# Fitting a minibinder to an Imm1 family immunity protein

The surface covered by this 71-residue minibinder is a stretch of β-sheet, bordered by loops, a short helix and the tail of the target chain. It mixes aromatic side chains with charges of both signs. The target is an Imm1 family immunity protein from Plantactinospora, possibly just one domain of it.

Target sequence: MTGKVTAYYLHEHGDGPVVVRTPGEMDRLIDDLLTQPFDNSVCTMYSSARPDRPNGFPDHEFAVAVNLEDAVGGLWFTGDGASWYTLGGPSRHDQVFYYYMESERDFPHDSEIPLDLVRQAAQEFLVTGGQRPTCVSWQRMPPSDLA

Starting binder: MVKFEDYKKFFNIEELQQLLPYFKKLSYEEKVELFKRFAKFIEKNKDKIDPYRLKLMKQALKQMAEDIEKD

In silico complex, binder last:
């Protein structure tokens, strides 16, 4: 059993997240995210297959950002003691940002990947029970200054 | 002492997870100061933080208060 994914991309999801159990449902979630205004271009996801930390916090976070106009997106993954963003091709812009529930989220300038890889990674996250997808390249971010 | 300069500080959930262990190592006076700063940070930025992360931050603030009471 791969568990389920709970996903957040609209403010109303704070009262009840979107639940995804199958790769088809994941594709439909990505389709819906692509129809949103760019102010809601990021979706965070959590797998039920991973236990919470002792303090009740999730032990991971996976996120999908999409840009329909440019047919690209970006991903981040936090868990297993580190944080990553996707490593895509050469940057076309000095700054890359998306919006999570209308709040700006900065991405590395070289983090964007094709939408088909965004979909593939999201499906992998679901079926592996919340493991960091292996179908994309990653760049590791600096560790927390609190550690 | 850690500073909360910008609403994006806890977009990385690992940063939020590390806040409580960091807090527990502080002196009583430092704990009170960090607690006050974190509470102000939450209030100032609550409309820019997603509902789920905001819930976790409020949970952390509650745990900080409980820790201070034991000192």

All structures and effects on binding described here come from computation, with no experiment behind them. Each mutant is built from, and compared with, the best design so far, called the incumbent. Mutations are always in the binder, and target residues are marked as such.

## The first and third helices

In the first helix, E15 hydrogen-bonds to target S144 near the like charge of target D145, while loop residue D50 rests on target Y100 and M101. What do E15W and D50N do?

Result: The mutant is expected to be a much weaker binder. It finds no reliable placement, so contacts cannot tell us which mutation matters.

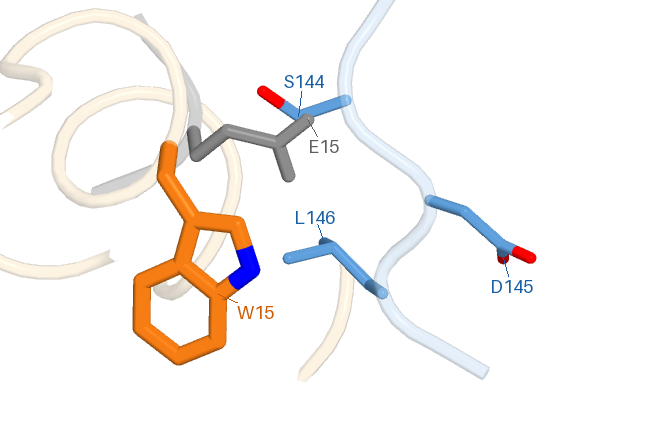
E15W near target S144, D145 and L146, with the old side chain gray, the new one orange and the target's residues blue. Dashes in these pictures mark polar contacts in a single prediction; the text follows the consensus of the predictions, so the two can differ.

Q17 lies against target R53, and Q59, in the third helix, grazes target N55, G56 and F57. How do Q17W and Q59L fare?

Result: The predicted effect is positive, and both are kept. W17 spreads over target R53, D59, H60 and T78 and hydrogen-bonds to the backbone of target P58, while L59 meets target F57. Either may help by burying more surface.

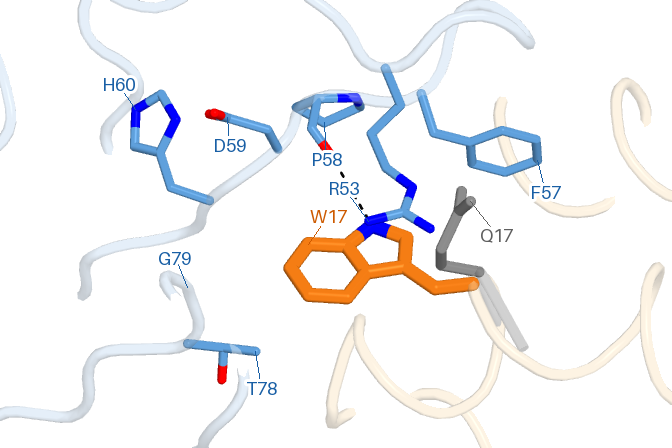
Q17W among target R53, P58, D59, H60 and T78.

Early in the third helix, Y52 sits on target Y8 and Y46, and binder R53 forms a salt bridge with target E61. What follows from Y52F and R53N?

Result: The mutant is predicted to bind far worse. F52 keeps the aromatic contacts, but N53, short and neutral, holds nothing steadily. The lost salt bridge is the likelier cause.

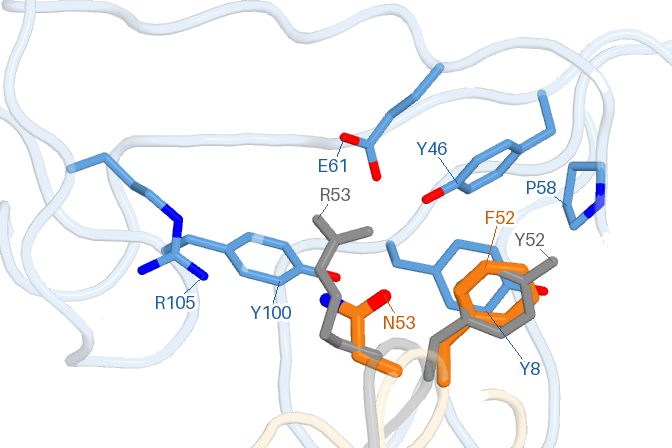
Y52F and R53N with target Y8, Y46 and E61.

E14 hydrogen-bonds to target S83 and the backbone of target S144, and P51 lies on target H11, G14 and M101. How do E14D and P51N compare?

Result: This pair is superior by the score and joins the incumbent. D14 settles against target T78, and N51 hydrogen-bonds to target D15. That bond, which proline cannot donate, may contribute.

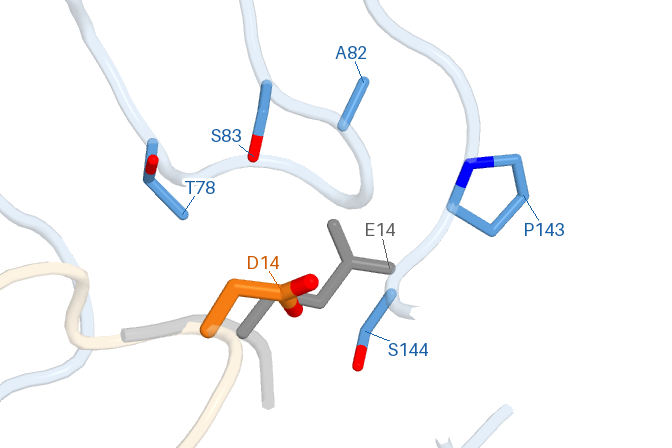
E14D beside target T78, S83 and S144.

## The opening loop and the target's sheet

Loop residue K8 touches target S103 and E104, and W17 covers its patch around target R53. Y52 contacts target Y8, G14 and Y46, and Q63, in the third helix, bonds to the backbone of target N55. What about K8T, W17R, Y52F and Q63H together?

Result: The combination is predicted to weaken binding. F52 and H63 keep similar partners, but T8 only brushes target S103. R17 gives up most of the tryptophan's contacts and puts a positive charge near target R53, a plausible penalty.

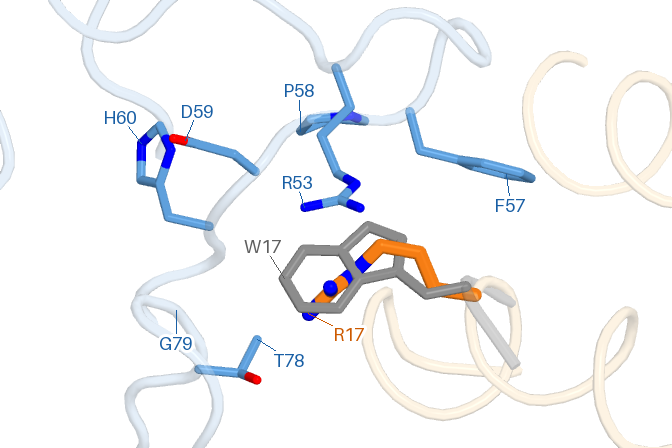
W17R near target R53, F57 and H60.

K8 still touches target S103 and E104, while I13, starting the first helix, contacts target P58 and E61. Do K8L and I13V matter?

Result: Predicted binding is essentially unchanged, and the incumbent stays. V13 preserves the isoleucine's contacts, including a backbone hydrogen bond to target E61. L8 lets go of the target, suggesting that position 8 contributes little here.

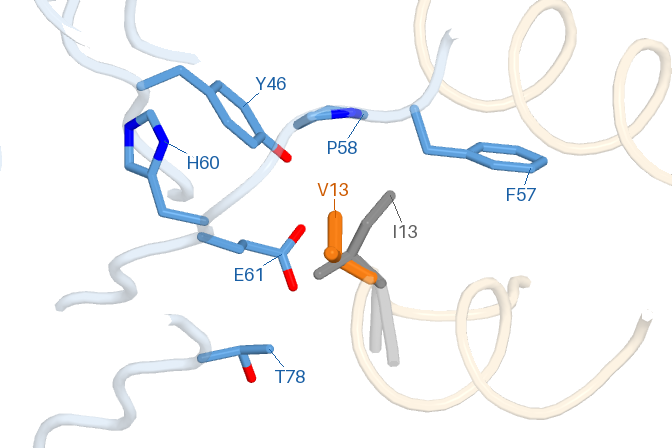
I13V next to target P58 and E61.

M1, at the chain's tip, has no lasting contact, whereas D50 nestles against target H11, G14 and M101. What happens with M1G and D50P?

Result: The predicted effect is strongly negative, with no dependable bound arrangement. Proline may distort the loop leading into the third helix, though it is not tested alone.

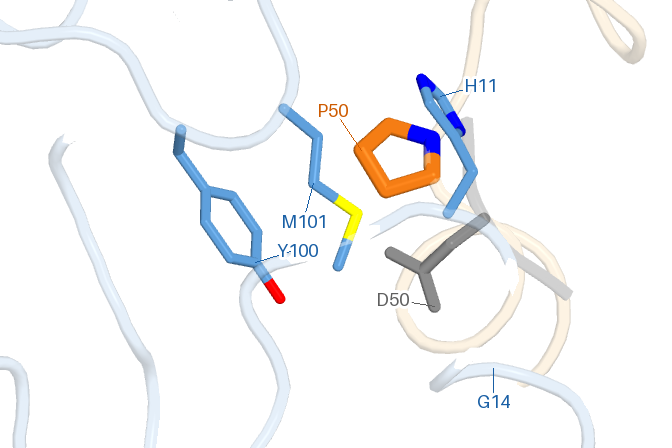
D50P with target H11, G14, Y100 and M101.

Y52 lies on target Y8, G14 and Y46, and binder R53 now bonds to target Y46 as well as E61. Where do Y52N and R53E lead?

Result: The mutant is far inferior by the score and cannot be placed with confidence. Losing a ring and pointing an acid toward target E61 could each be costly.

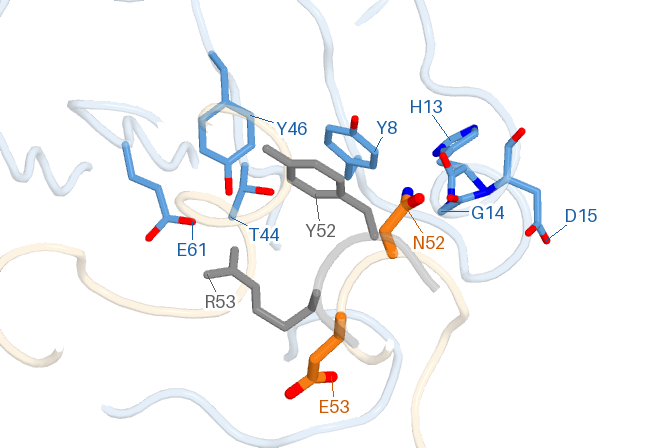
Y52N and R53E, laid onto the earlier design's pose, near target Y8, Y46 and E61.

In the opening loop, Y7 hydrogen-bonds to target S103 and F10 has no stable partner. W17 spans target R53, F57, D59, H60 and T78, and Y52 keeps its place on target Y8 and Y46. How do Y7K, F10I, W17M and Y52F perform?

Result: They are predicted to strengthen binding, and all are carried forward. K7 gains a salt bridge and a backbone hydrogen bond with target E104. I10 lies on target Y100, S103 and R105, bonding to the last through its backbone. M17 retains target R53 and F57, and F52 retains target Y8 and Y46. A loop better fastened to the target's strand may explain the gain.

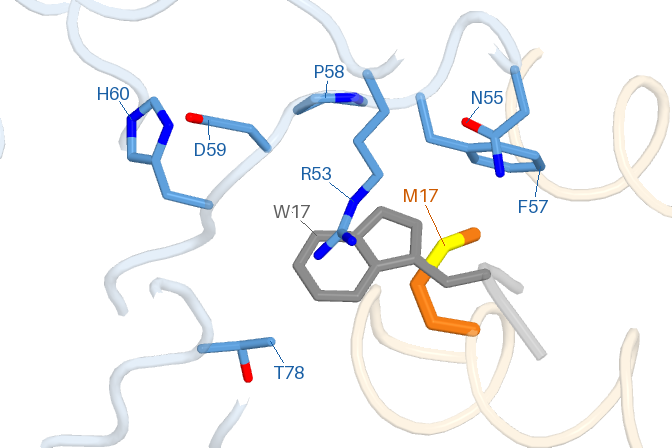
W17M among target R53, F57, H60 and T78.

With I10 on target Y100, S103 and R105, and F52 on target Y8 and Y46, what comes of I10F and F52Q?

Result: The mutant is expected to be a weaker binder. F10 keeps the same partners, while Q52 touches target Y8 and trades packing on target Y46 for a hydrogen bond. Binder K7 and K8 also lose bonds to the strand. The target's tyrosines may prefer a ring at 52.

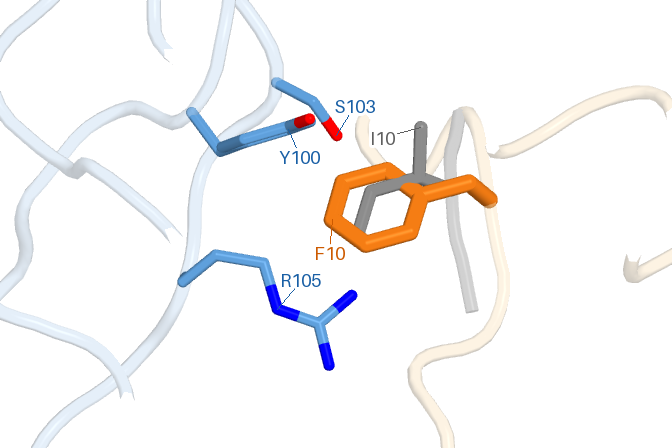
I10F against target Y100, S103 and R105.

## Around target E61 and F57

N12, just before the first helix, leans on target W76 and R105, and L56, in the third, on target F57 and P58. What is the effect of N12E and L56F?

Result: Binding is predicted to be much worse. F56 keeps the leucine's partners. E12 touches target W76 and Y100 but brings its charge near target E61, so repulsion is a reasonable suspect.

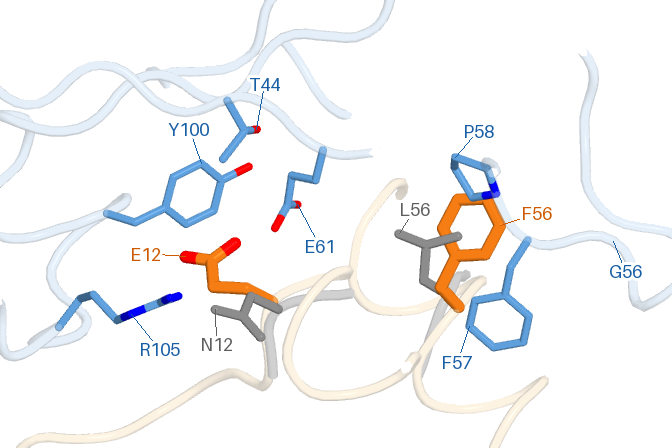
N12E and L56F with target F57, P58, E61 and R105.

N12 rests on target W76 and R105, and L19, in the first helix, skims target L146. F52 meets the target's tyrosine pair, and Q63 bonds to the backbone of target N55. What do N12P, L19I, F52M and Q63H bring?

Result: By the score, the mutant is greatly inferior. Each new residue keeps its predecessor's partners, so local contacts explain little. Elsewhere, I10 leaves target R105 and L20 leaves target F57, perhaps because proline reshapes the loop.

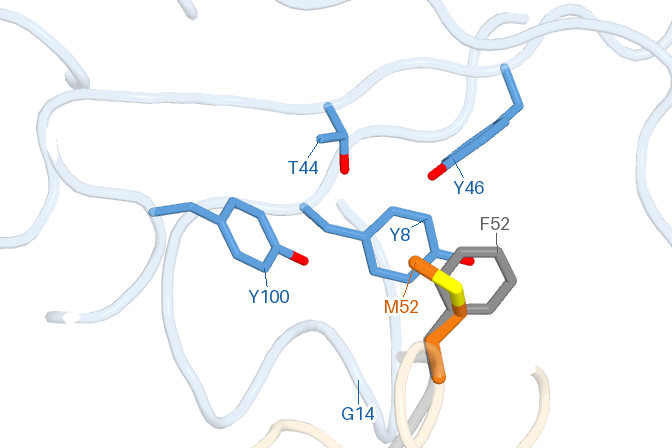
F52M beside target Y8 and Y46.

K8 pairs with target D106, and Q18, in the first helix, contacts target P143 and S144. D50 hydrogen-bonds to target Y100, and binder R53 to target Y46 and E61. How does the design respond to K8R, Q18L, D50M and R53M?

Result: A large weakening of binding is predicted, and no credible complex emerges. The nonpolar side chains at 18, 50 and 53 cannot supply comparable polar bonds, which may be why.

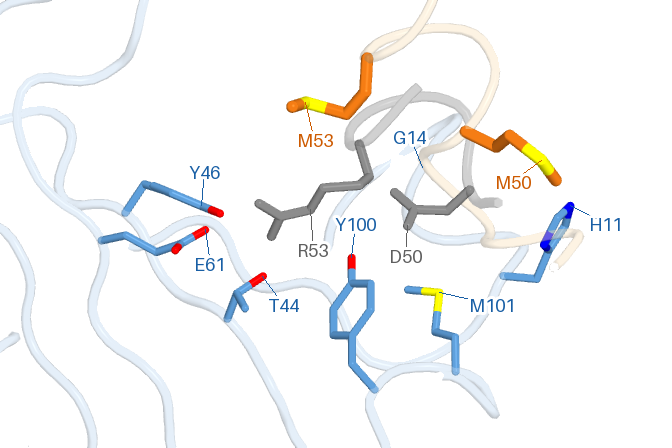
D50M and R53M, overlaid on the earlier design's pose, near target Y46, E61 and Y100.

L19 skims target L146, F52 covers target Y8 and Y46, binder R53 pairs with target E61, and L59 lies on target G56 and F57. What of L19V, F52K, R53M and L59F?

Result: This is expected to be a far weaker binder, and its position on the target is uncertain. Moving the positive charge from 53 to 52 apparently does not make up for the lost ring and arginine, though the other mutations may contribute.

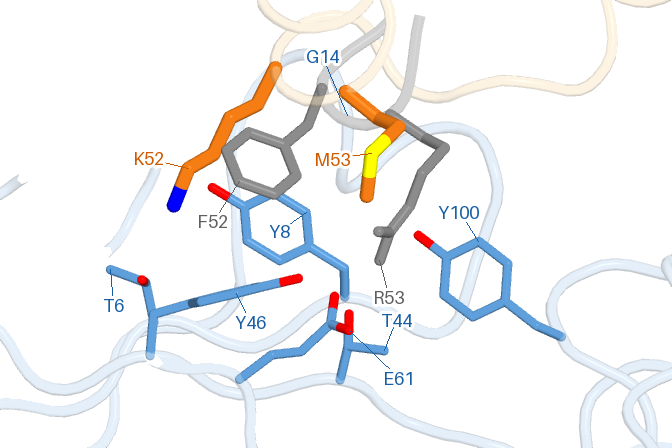
R53M and F52K, set onto the earlier design's pose, with target Y8, Y46 and E61.

E15 now forms a salt bridge with target R105, and D47, in the second helix, grazes target H11. D50 and binder R53 keep their bonds to target Y100 and E61, respectively. What do E15G, D47K, D50T and R53G produce?

Result: The predicted effect is sharply negative, without a trustworthy pose. Glycine removes the salt-bridging side chains and may also loosen both helices.

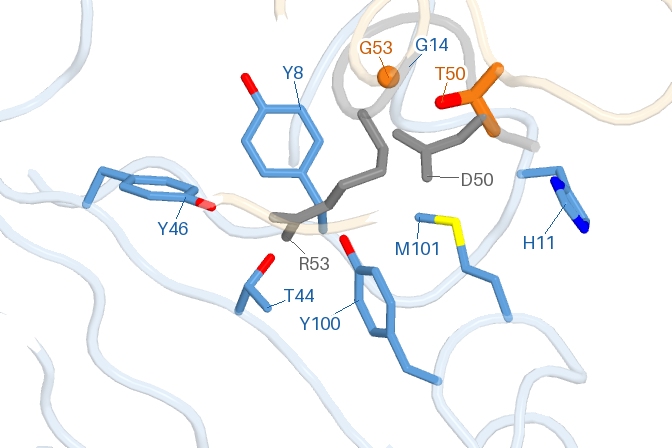
D50T and R53G near target H11, Y46 and Y100.

## The first helix and its neighbours

L16 presses on target F57, while Q18 touches target P143 and bonds to the backbone of target S144. How do L16A and Q18F turn out?

Result: The mutant is predicted to bind much worse. The binder shifts: A16 has no steady partner, F18 lands on target T78, and K7 loses target E104. Both original side chains may help hold the helix in register.

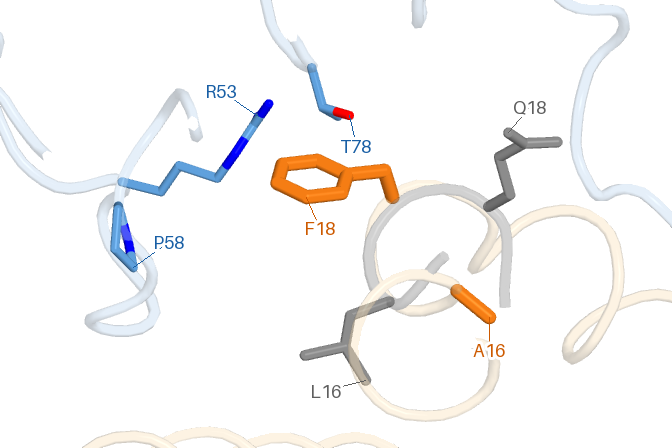
Q18F and L16A, with the old binder laid onto the new pose, near target R53, P58 and T78.

N12 contacts target W76 and R105. Among the other polar residues, D50 bonds to target Y100, N51 to target D15, and binder R53 to target Y46 and E61. What changes with N12S, D50N, N51L and R53H?

Result: The score rates this mutant far inferior. S12 hydrogen-bonds to target E61 and R105, but N50 and L51 lose their predecessors' hydrogen bonds, and H53 turns to target Y100. Histidine probably lacks the reach and charge to replace arginine.

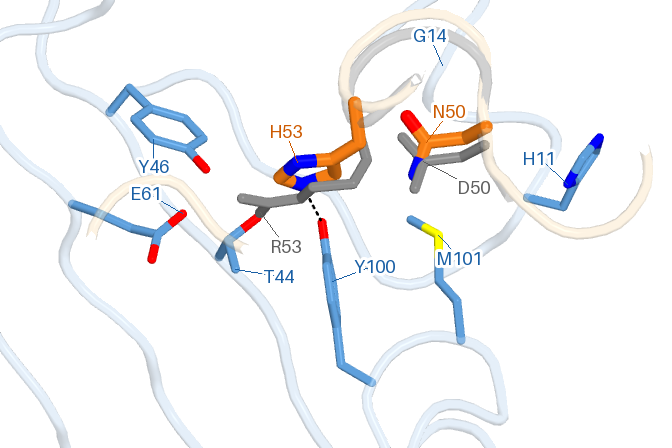
D50N and R53H among target Y46, E61, Y100 and M101.

In the first helix, L20 touches target F57 and Y22 hydrogen-bonds to the backbone of target L146. In the third, L56 sits on target F57 and P58, and A60 grazes target F57. What is the outcome of L20F, Y22F, L56I and A60K?

Result: Together they are predicted to weaken binding greatly, leaving no convincing placement. Reshaping the side chains around target F57 may spoil the fit, and F22 lacks the tyrosine's hydroxyl.

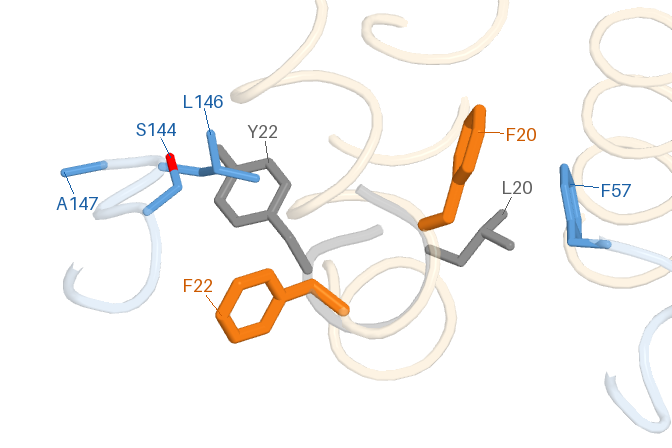
Y22F and L20F, superimposed on the earlier design's pose, by target F57 and L146.

K8 touches target E104 and pairs with target D106, while N12 leans on target W76 and R105. Do K8R and N12S make a difference?

Result: The predicted effect is about neutral, so the incumbent remains. R8 forms salt bridges with both target acids, while S12 makes only glancing contact. The changes may offset each other, or both may matter little.

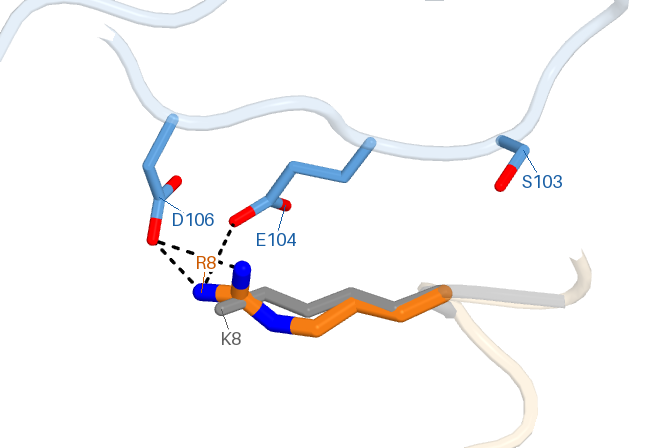
K8R beside target S103, E104 and D106.

## What this target wants

The best design carries Y7K, F10I, E14D, Q17M, P51N, Y52F and Q59L, and is predicted to bind far better than the start.

Final binder: MVKFEDKKKIFNIDELMQLLPYFKKLSYEEKVELFKRFAKFIEKNKDKIDNFRLKLMKLALKQMAEDIEKD

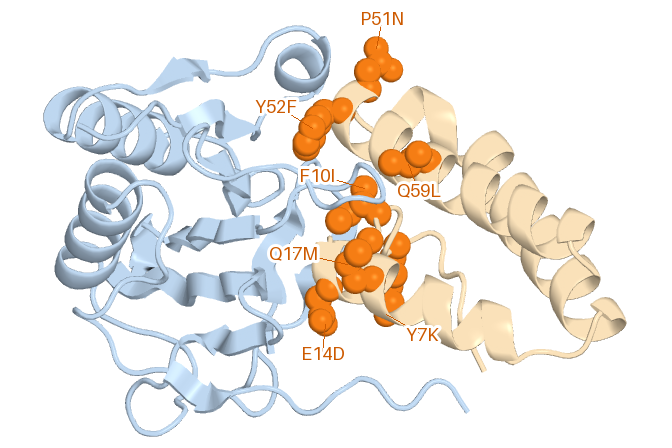
The whole final complex, target pale blue and binder pale orange, with side chains that differ from the start as orange spheres.

Since mutations always come in groups, each preference is an inference. Most consistently, the predictions favor arginine at binder position 53, reaching target E61 and Y46. Every mutant replacing it scores far worse, as does every mutant replacing binder D50. Between them, the favored choices are a hydrogen-bond donor at 51 for target D15 and an aromatic ring at 52 for target Y8 and Y46.

Around target F57, the predictions favor nonpolar side chains: leucines at 16, 20, 56 and 59, with methionine at 17. Along the target strand from S103 to D106, they favor lysine at 7 and a hydrophobic residue at 10. Binder D14, E15, Q18 and Y22 add polar links to target S83, R105, S144 and L146, respectively, while positions 8 and 13 tolerate some variation.

The predictions argue against like charges, such as an acid at 12 or 53 near target E61, or arginine at 17 near target R53. They also disfavor proline at 12 or 50, loss of the ring at 52, and nonpolar replacements for Q18.